# Side-chain replacements in a nanobody against a Rieske subunit

A protein surface that mixes many carboxylates with an arginine and a few aliphatic side chains poses a problem of placement: a binder has to complement each group while limiting repulsion from its neighbours. Here such a surface is formed by strands and loops of the cytochrome bc1 complex Rieske iron-sulfur subunit from Nocardiopsaceae, and the binder is a nanobody (VHH). All structures and outcomes come from computation rather than measurement.

Target sequence: MSRRRLLGTAGAAAAVTAVSACGEPPSPQEVRRGHVVGQTTDVPEGGGKVFSHSKLVVTQPEEGEYKAFSAACTHGGCTVQEVDGEVIRCLCHGSEFDMVSGEPLAGPAKEPLAPFTVTIDGTDIILD

Starting nanobody: ELQLVESGGGLVQAGGSLTVSCAASGDISNIKSMGWSRQAPGKERELVAEITRKGRIRYADTVKGRFTISRDNAKNTLYLQMNSLKPEDTAMYYCAALQRLTETSAKKHWGQGTQVTVSG

In silico complex, binder last:
């Protein structure tokens, strides 16, 4: 089940009743694009936004370039609370992470935030 | 290498004022933000104030209205003016700077700290 397949395969679309097959894979095209994380208008350039409901933090290091990470701090699992000064901050114990790479900048956390990819559709940020 | 040296800490009476300074030297290129954090005995370090390269400022809720961060770019020096000091402000105050090293790599630099003690 790899990124290079398929599961989410790409294709076609008429059959709404015969889910059995592709079955599992629902019509390949739309499943993951349905998960709207939030809006680009909430993510400042040179900054980011924590979307607590989705447990993701989305950053925009340069105009139009979006990066996404788990909002679960790697020390203890607190949700990170903010992005400021190019830093993603967990205020529970003061861990800090780079908004570009997710790498730890200040402890106690020692592991990077898990990365995710998103797709922009209009102003919607969609988890891949 | 970027170096940060704090000064100006000391003992002050409750209700009084104090300014701490942080001189930056060495490789000062690509600093994206500078700020102050503090750590009291037995407590976690907390951010007190930060100023970004573009001039945006933030403060911890516990110091808003009492503390002012400022920067003198000609002297490469960061200041924290602390007014209306309370015993709860007693802590070691650390200067910090975020430096972007490569497109994908950054480092947070810290000074050795300066002690602020508020009595009364």
């Amino acid at each position: 089940m790899s990124r290079r397949r398929l599961l989410g395969t790409a294709g076609a679309a008429a059959a709404v009743t015969a889910v059995s097959a592709c079955g599992e894979p629902p019509s390949p095209q739309e499943v993951r694009r349905g998960h709207v994380v939030g809006q680009t208008t909430d993510v400042p350039e040179g900054g980011g936004k924590v979307f607590s409901h989705s447990k993701l933090v989305v950053t925009q290091p340069e105009e139009g370039e979006y990066k996404a990470f788990s909002a679960a701090c790697t020390h203890g699992g607190c949700t990170v609370q903010e992005v400021d000064g190019e830093v993603i901050r967990c205020l529970c114990h003061g861990s800090e992470f780079d908004m570009v790479s997710g790498e730890p900048l200040a402890g106690p956390a020692k592991e990077p935030l898990a990365p995710f990819t998103v797709t922009i559709d209009g102003t919607d940020i969609i988890l891949d | 290498e970027l170096q940060l040296v704090e000064s100006g800490g000391g003992l002050v009476q409750a209700g009084g004022s104090l300014t701490v300074s942080c001189a930056a030297s060495g490789d000062i290129s690509n600093i994206k933000s500078m700020g102050w954090s503090r750590q009291a005995p037995g407590k976690e370090r907390e951010l007190v104030a930060e100023i970004t390269r573009k001039g945006r400022i933030r403060y911890a809720d516990t110091v808003k209205g009492r503390f002012t961060i400022s920067r003198d770019n000609a002297k490469n020096t960061l200041y924290l003016q602390m007014n209306s000091l309370k015993p709860e402000d007693t802590a070691m105050y650390y200067c910090a700077a975020l430096q972007r090293l490569t497109e994908t790599s950054a480092k947070k630099h810290w000074g050795q700290g300066t002690q602020v003690t508020v009595s009364g």

Numbering runs sequentially along each chain and follows no antibody scheme. Each variant is made from, and compared with, the best design so far, called the baseline.

(1) The first replacement is K to Y at position 108 in CDR3, where the lysine forms a salt bridge with target E96 and lies near target R89. Predicted binding is reduced, and K108 stays. The variant cannot be placed reliably on the target. Losing the salt bridge probably costs more than is gained by removing a like charge near R89.

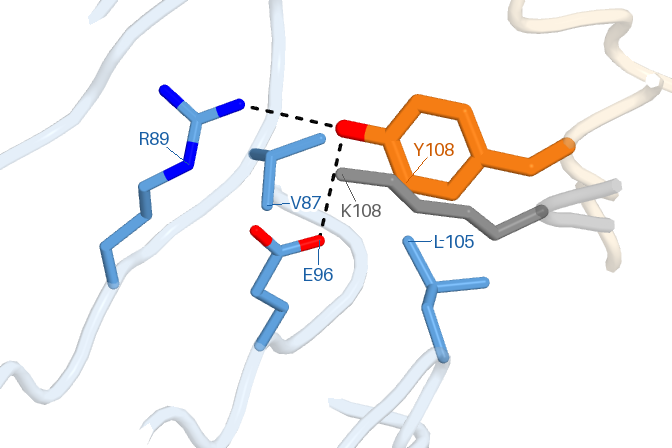
K to Y at position 108, with the old side chain in gray, the new one in orange, and target V87, R89, E96 and L105 in blue. Only one of the repeated predictions is pictured each time, with dashes for its possible hydrogen bonds; the text goes by what most predictions agree on, which may be fewer bonds.

(2) Binder L98 in CDR3 rests against target E86, V87 and L105. With L to V at position 98, predicted binding is essentially unchanged, and the baseline keeps leucine. Valine reaches only V87, but binder S33 now meets target G85 and hydrogen-bonds to its backbone, which may offset the lost packing.

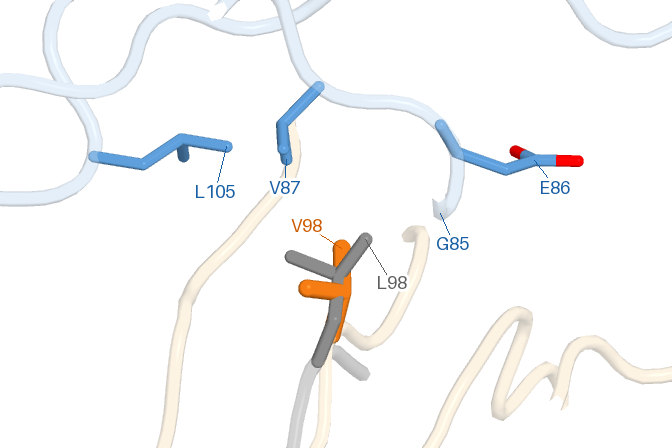
L to V at position 98, with target G85, E86, V87 and L105.

(3) R to N at position 100 replaces a CDR3 arginine that pairs with both E86 and D98 of the target. The variant scores far below the baseline and is set aside. No dependable binding geometry emerges, plausibly because a short, neutral amide cannot bridge the two carboxylates.

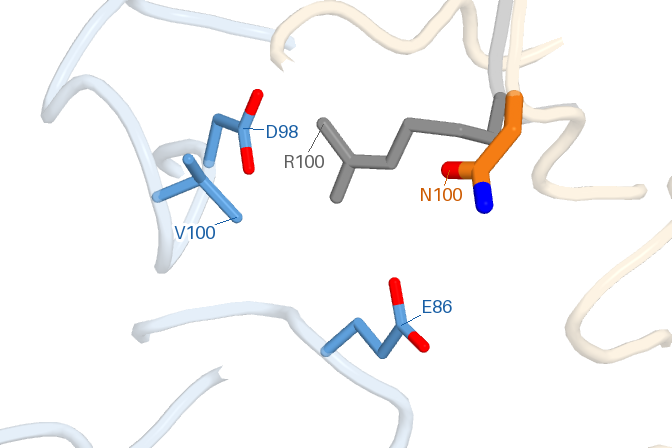
R to N at position 100, overlaid on the baseline pose, with target E86, D98 and V100.

(4) R to Y at position 100 puts an aromatic ring in place of the same partner of target E86 and D98. This is predicted to be very damaging, so R100 remains. The arrangement of the complex is again uncertain. Bulk and a hydroxyl group appear to be no substitute for positive charge.

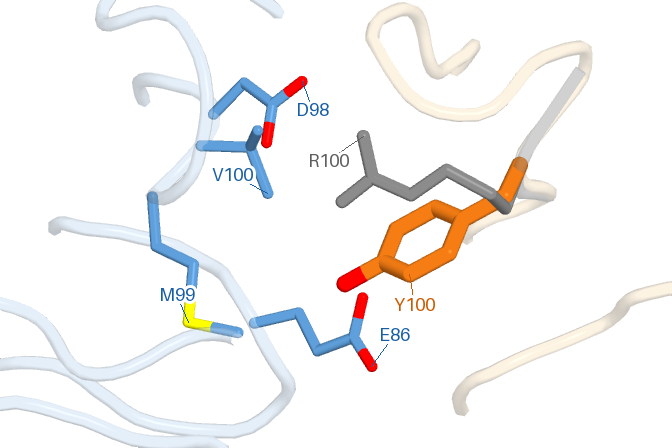
R to Y at position 100, overlaid on the baseline pose, with target E86, D98, M99 and V100.

(5) Binder A106 in CDR3 only grazes target D98 and L105. A to K at position 106 is expected to reduce affinity sharply and is not kept. The model gives no trustworthy placement. Although a target acid lies nearby, there may be too little room for lysine, or its charge may disturb binder R100.

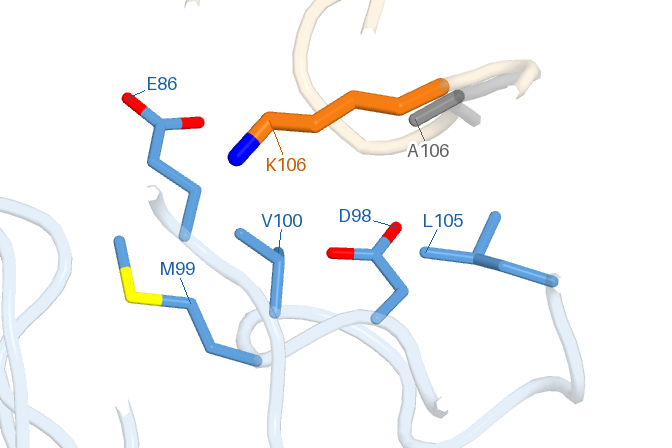
A to K at position 106, overlaid on the baseline pose, with target E86, D98, M99, V100 and L105.

(6) L to A at position 98 trims the side chain lying against target E86, V87 and L105 to a methyl group. Predicted binding is greatly reduced, and leucine is retained. The new contacts cannot be assigned with confidence. Since valine is tolerated, the position seems to need a minimum of nonpolar bulk that alanine lacks.

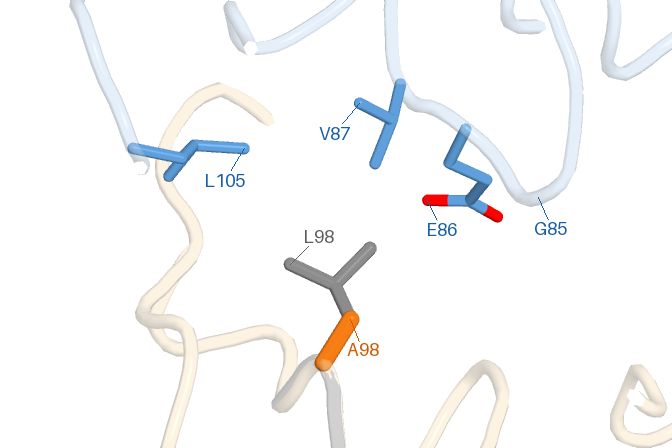
L to A at position 98, overlaid on the baseline pose, with target G85, E86, V87 and L105.

(7) R to K at position 58 in CDR2 alters a residue that pairs with target E82 and sits close to target R89. The variant scores above the baseline and takes its place. K58, still near R89, forms salt bridges with both target E82 and D84, and binder E50 no longer approaches D84 closely in this model. The compact ammonium group may fit better between the two acids.

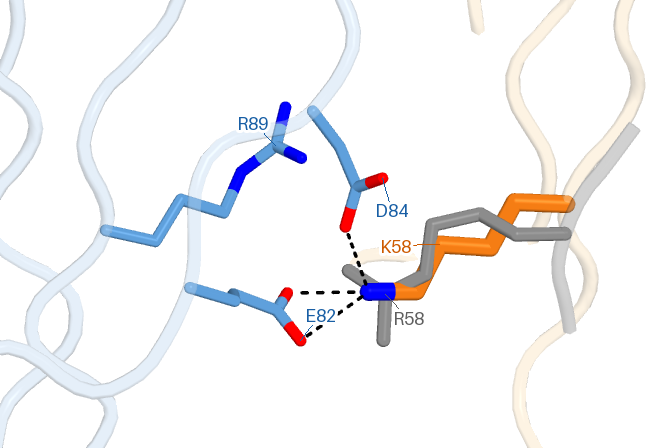
R to K at position 58, with target E82, D84 and R89.

(8) Binder E103 in CDR3 makes only marginal contact with target V100. E to P at position 103 is predicted to be advantageous and is carried forward. Proline touches V100 just as lightly, so the contacts do not explain the gain. A stiffer loop, or less negative charge facing an acidic surface, could contribute.

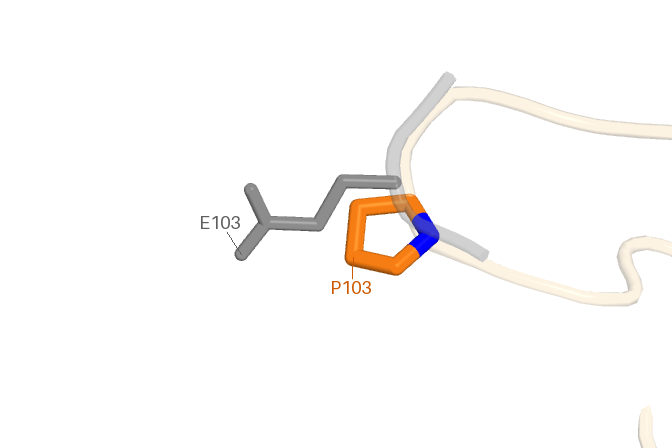
E to P at position 103, with no target residue near enough to be drawn.

(9) E to W at position 50 in CDR2 exchanges the salt-bridge partner of target R89 for a large aromatic residue. The result scores far below the baseline, which keeps E50. Tryptophan lies against target D84 and G85, binder S33 gains packing and a backbone hydrogen bond at G85, and binder L47 meets R89. However, the bridge to R89 disappears, as do those from binder R56 to target D84 and binder R100 to target E86. The added contacts apparently cannot repay the lost charge pairing.

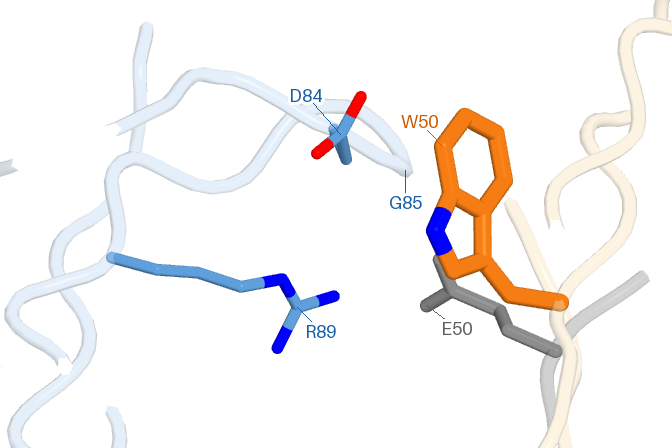
E to W at position 50, with target D84, G85 and R89.

(10) In the baseline, S33 of CDR1 just brushes target G85. S to Q at position 33 is expected to enhance affinity greatly, and the variant becomes the baseline. Glutamine lies against G85 and hydrogen-bonds to the backbone of target D84 and E86. Elsewhere, binder T104 settles against target V100, while binder R56 loses its bridge to D84. The longer side chain probably helps by bringing an amide within reach of the target's main chain.

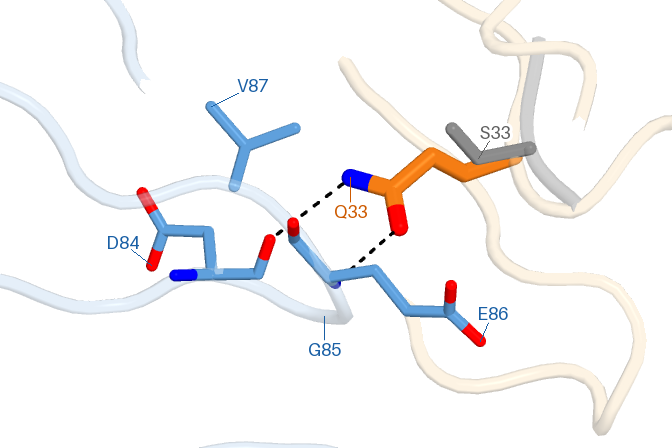
S to Q at position 33, with target D84, G85, E86 and V87.

(11) R to S at position 100 replaces the arginine that bridges target E86 and D98 and now also leans on target V100. Predicted binding is severely reduced, and arginine stays. No reliable complex is obtained. As with asparagine and tyrosine, the missing salt bridges are the likely cause, even with binder Q33 present.

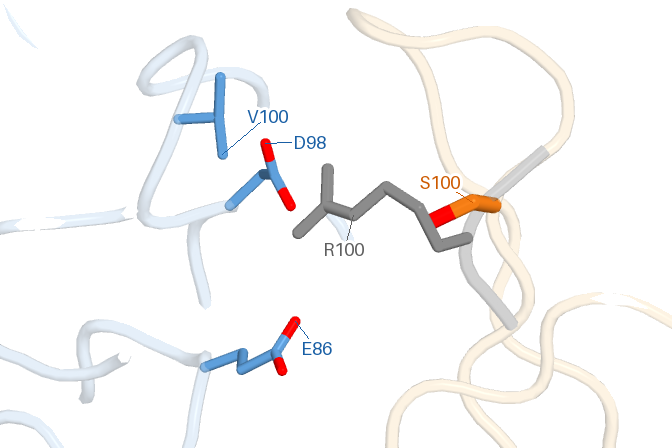
R to S at position 100, with target E86, D98 and V100.

(12) Binder R56 in CDR2 has no persistent target contact at this stage. R to K at position 56 is predicted to be tolerated, without a gain, and the baseline stands. Lysine also finds no steady partner, which may explain the indifference. Binder L47 and K108 add packing against target R89 and L105, respectively, to no evident benefit.

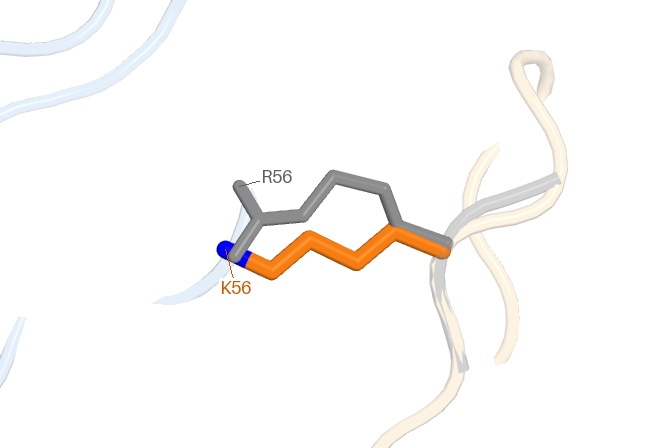
R to K at position 56, with no target residue near enough to be drawn.

(13) T to E at position 104 changes a CDR3 residue that sits against target V100. The variant scores about level with the baseline and is not adopted. Glutamate forms a salt bridge with target K67 instead, apparently trading one contact for another of similar worth.

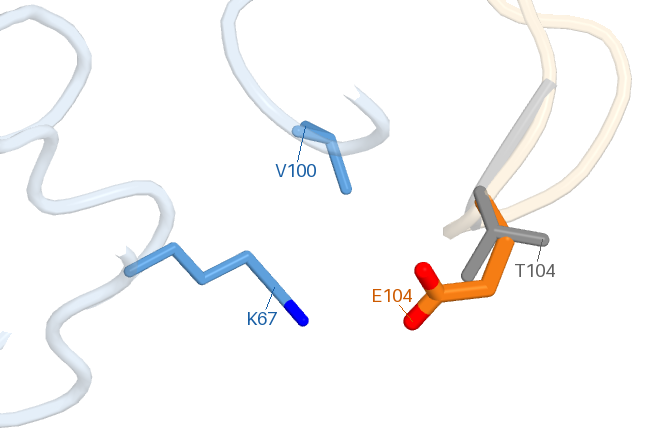
T to E at position 104, with target K67 and V100.

(14) Binder S105 in CDR3 scarcely reaches target D98. S to K at position 105 leaves predicted binding about unchanged, so serine remains. Lysine has the same faint contact and forms no salt bridge, suggesting that an unpaired positive charge adds little here.

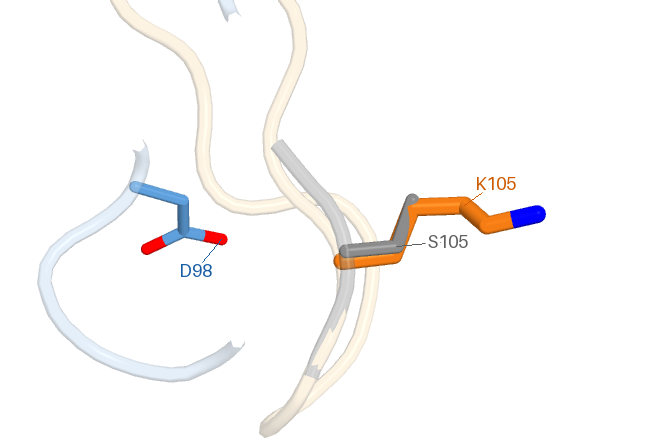
S to K at position 105, with target D98.

(15) P to Y at position 103 replaces the proline that lightly touches target V100. Predicted binding is effectively unchanged, and P103 is kept. Tyrosine contacts target P61, E62, K67 and V100 and hydrogen-bonds to target E65. Binder K108 gains packing against target L105, while binder T104 leaves V100. That loss, or a more flexible loop, may cancel the benefit of the wider contact.

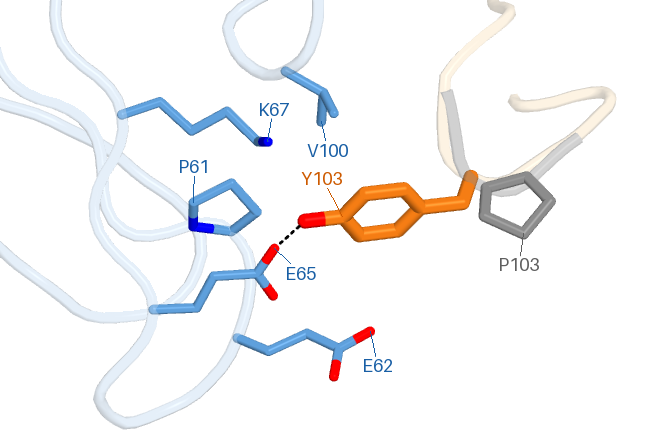
P to Y at position 103, with target P61, E62, E65, K67 and V100.

The best design overall is variant 10, which combines R to K at position 58, E to P at position 103 and S to Q at position 33. It scores far above the starting nanobody, and its interface is predicted with confidence.

Final nanobody: ELQLVESGGGLVQAGGSLTVSCAASGDISNIKQMGWSRQAPGKERELVAEITRKGRIKYADTVKGRFTISRDNAKNTLYLQMNSLKPEDTAMYYCAALQRLTPTSAKKHWGQGTQVTVSG

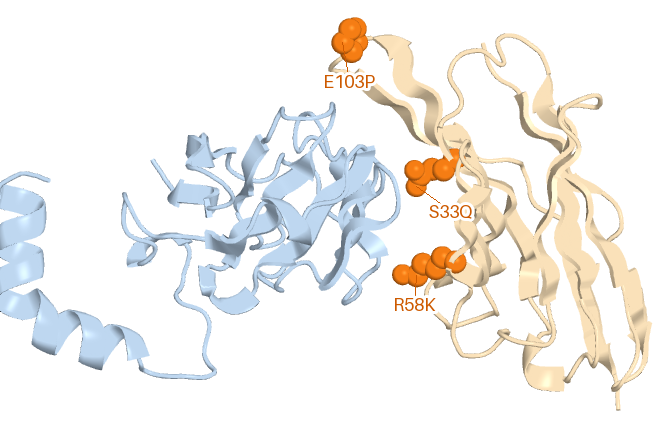
The final complex, with the target in pale blue, the binder in pale orange and the side chains that differ from the start as orange spheres.

Against this target, the predictions favor charges placed opposite specific partners: binder R100 with target E86 and D98, binder K58 with target E82 and D84, binder K108 with target E96, and binder E50 with target R89. The last two appear worth keeping even though each lies near a like charge in the final model. The predictions also favor glutamine at binder position 33 to reach the target backbone, an aliphatic residue such as leucine or valine at 98, and proline or tyrosine over glutamate at 103. Binder positions 56, 104 and 105 tolerate the single replacement tried at each.

The changes to avoid, as modelled, are neutral residues at 100, tyrosine at 108, tryptophan at 50, alanine at 98 and lysine at 106. Neither extra positive charge nor a larger contact area is enough in itself to improve predicted binding.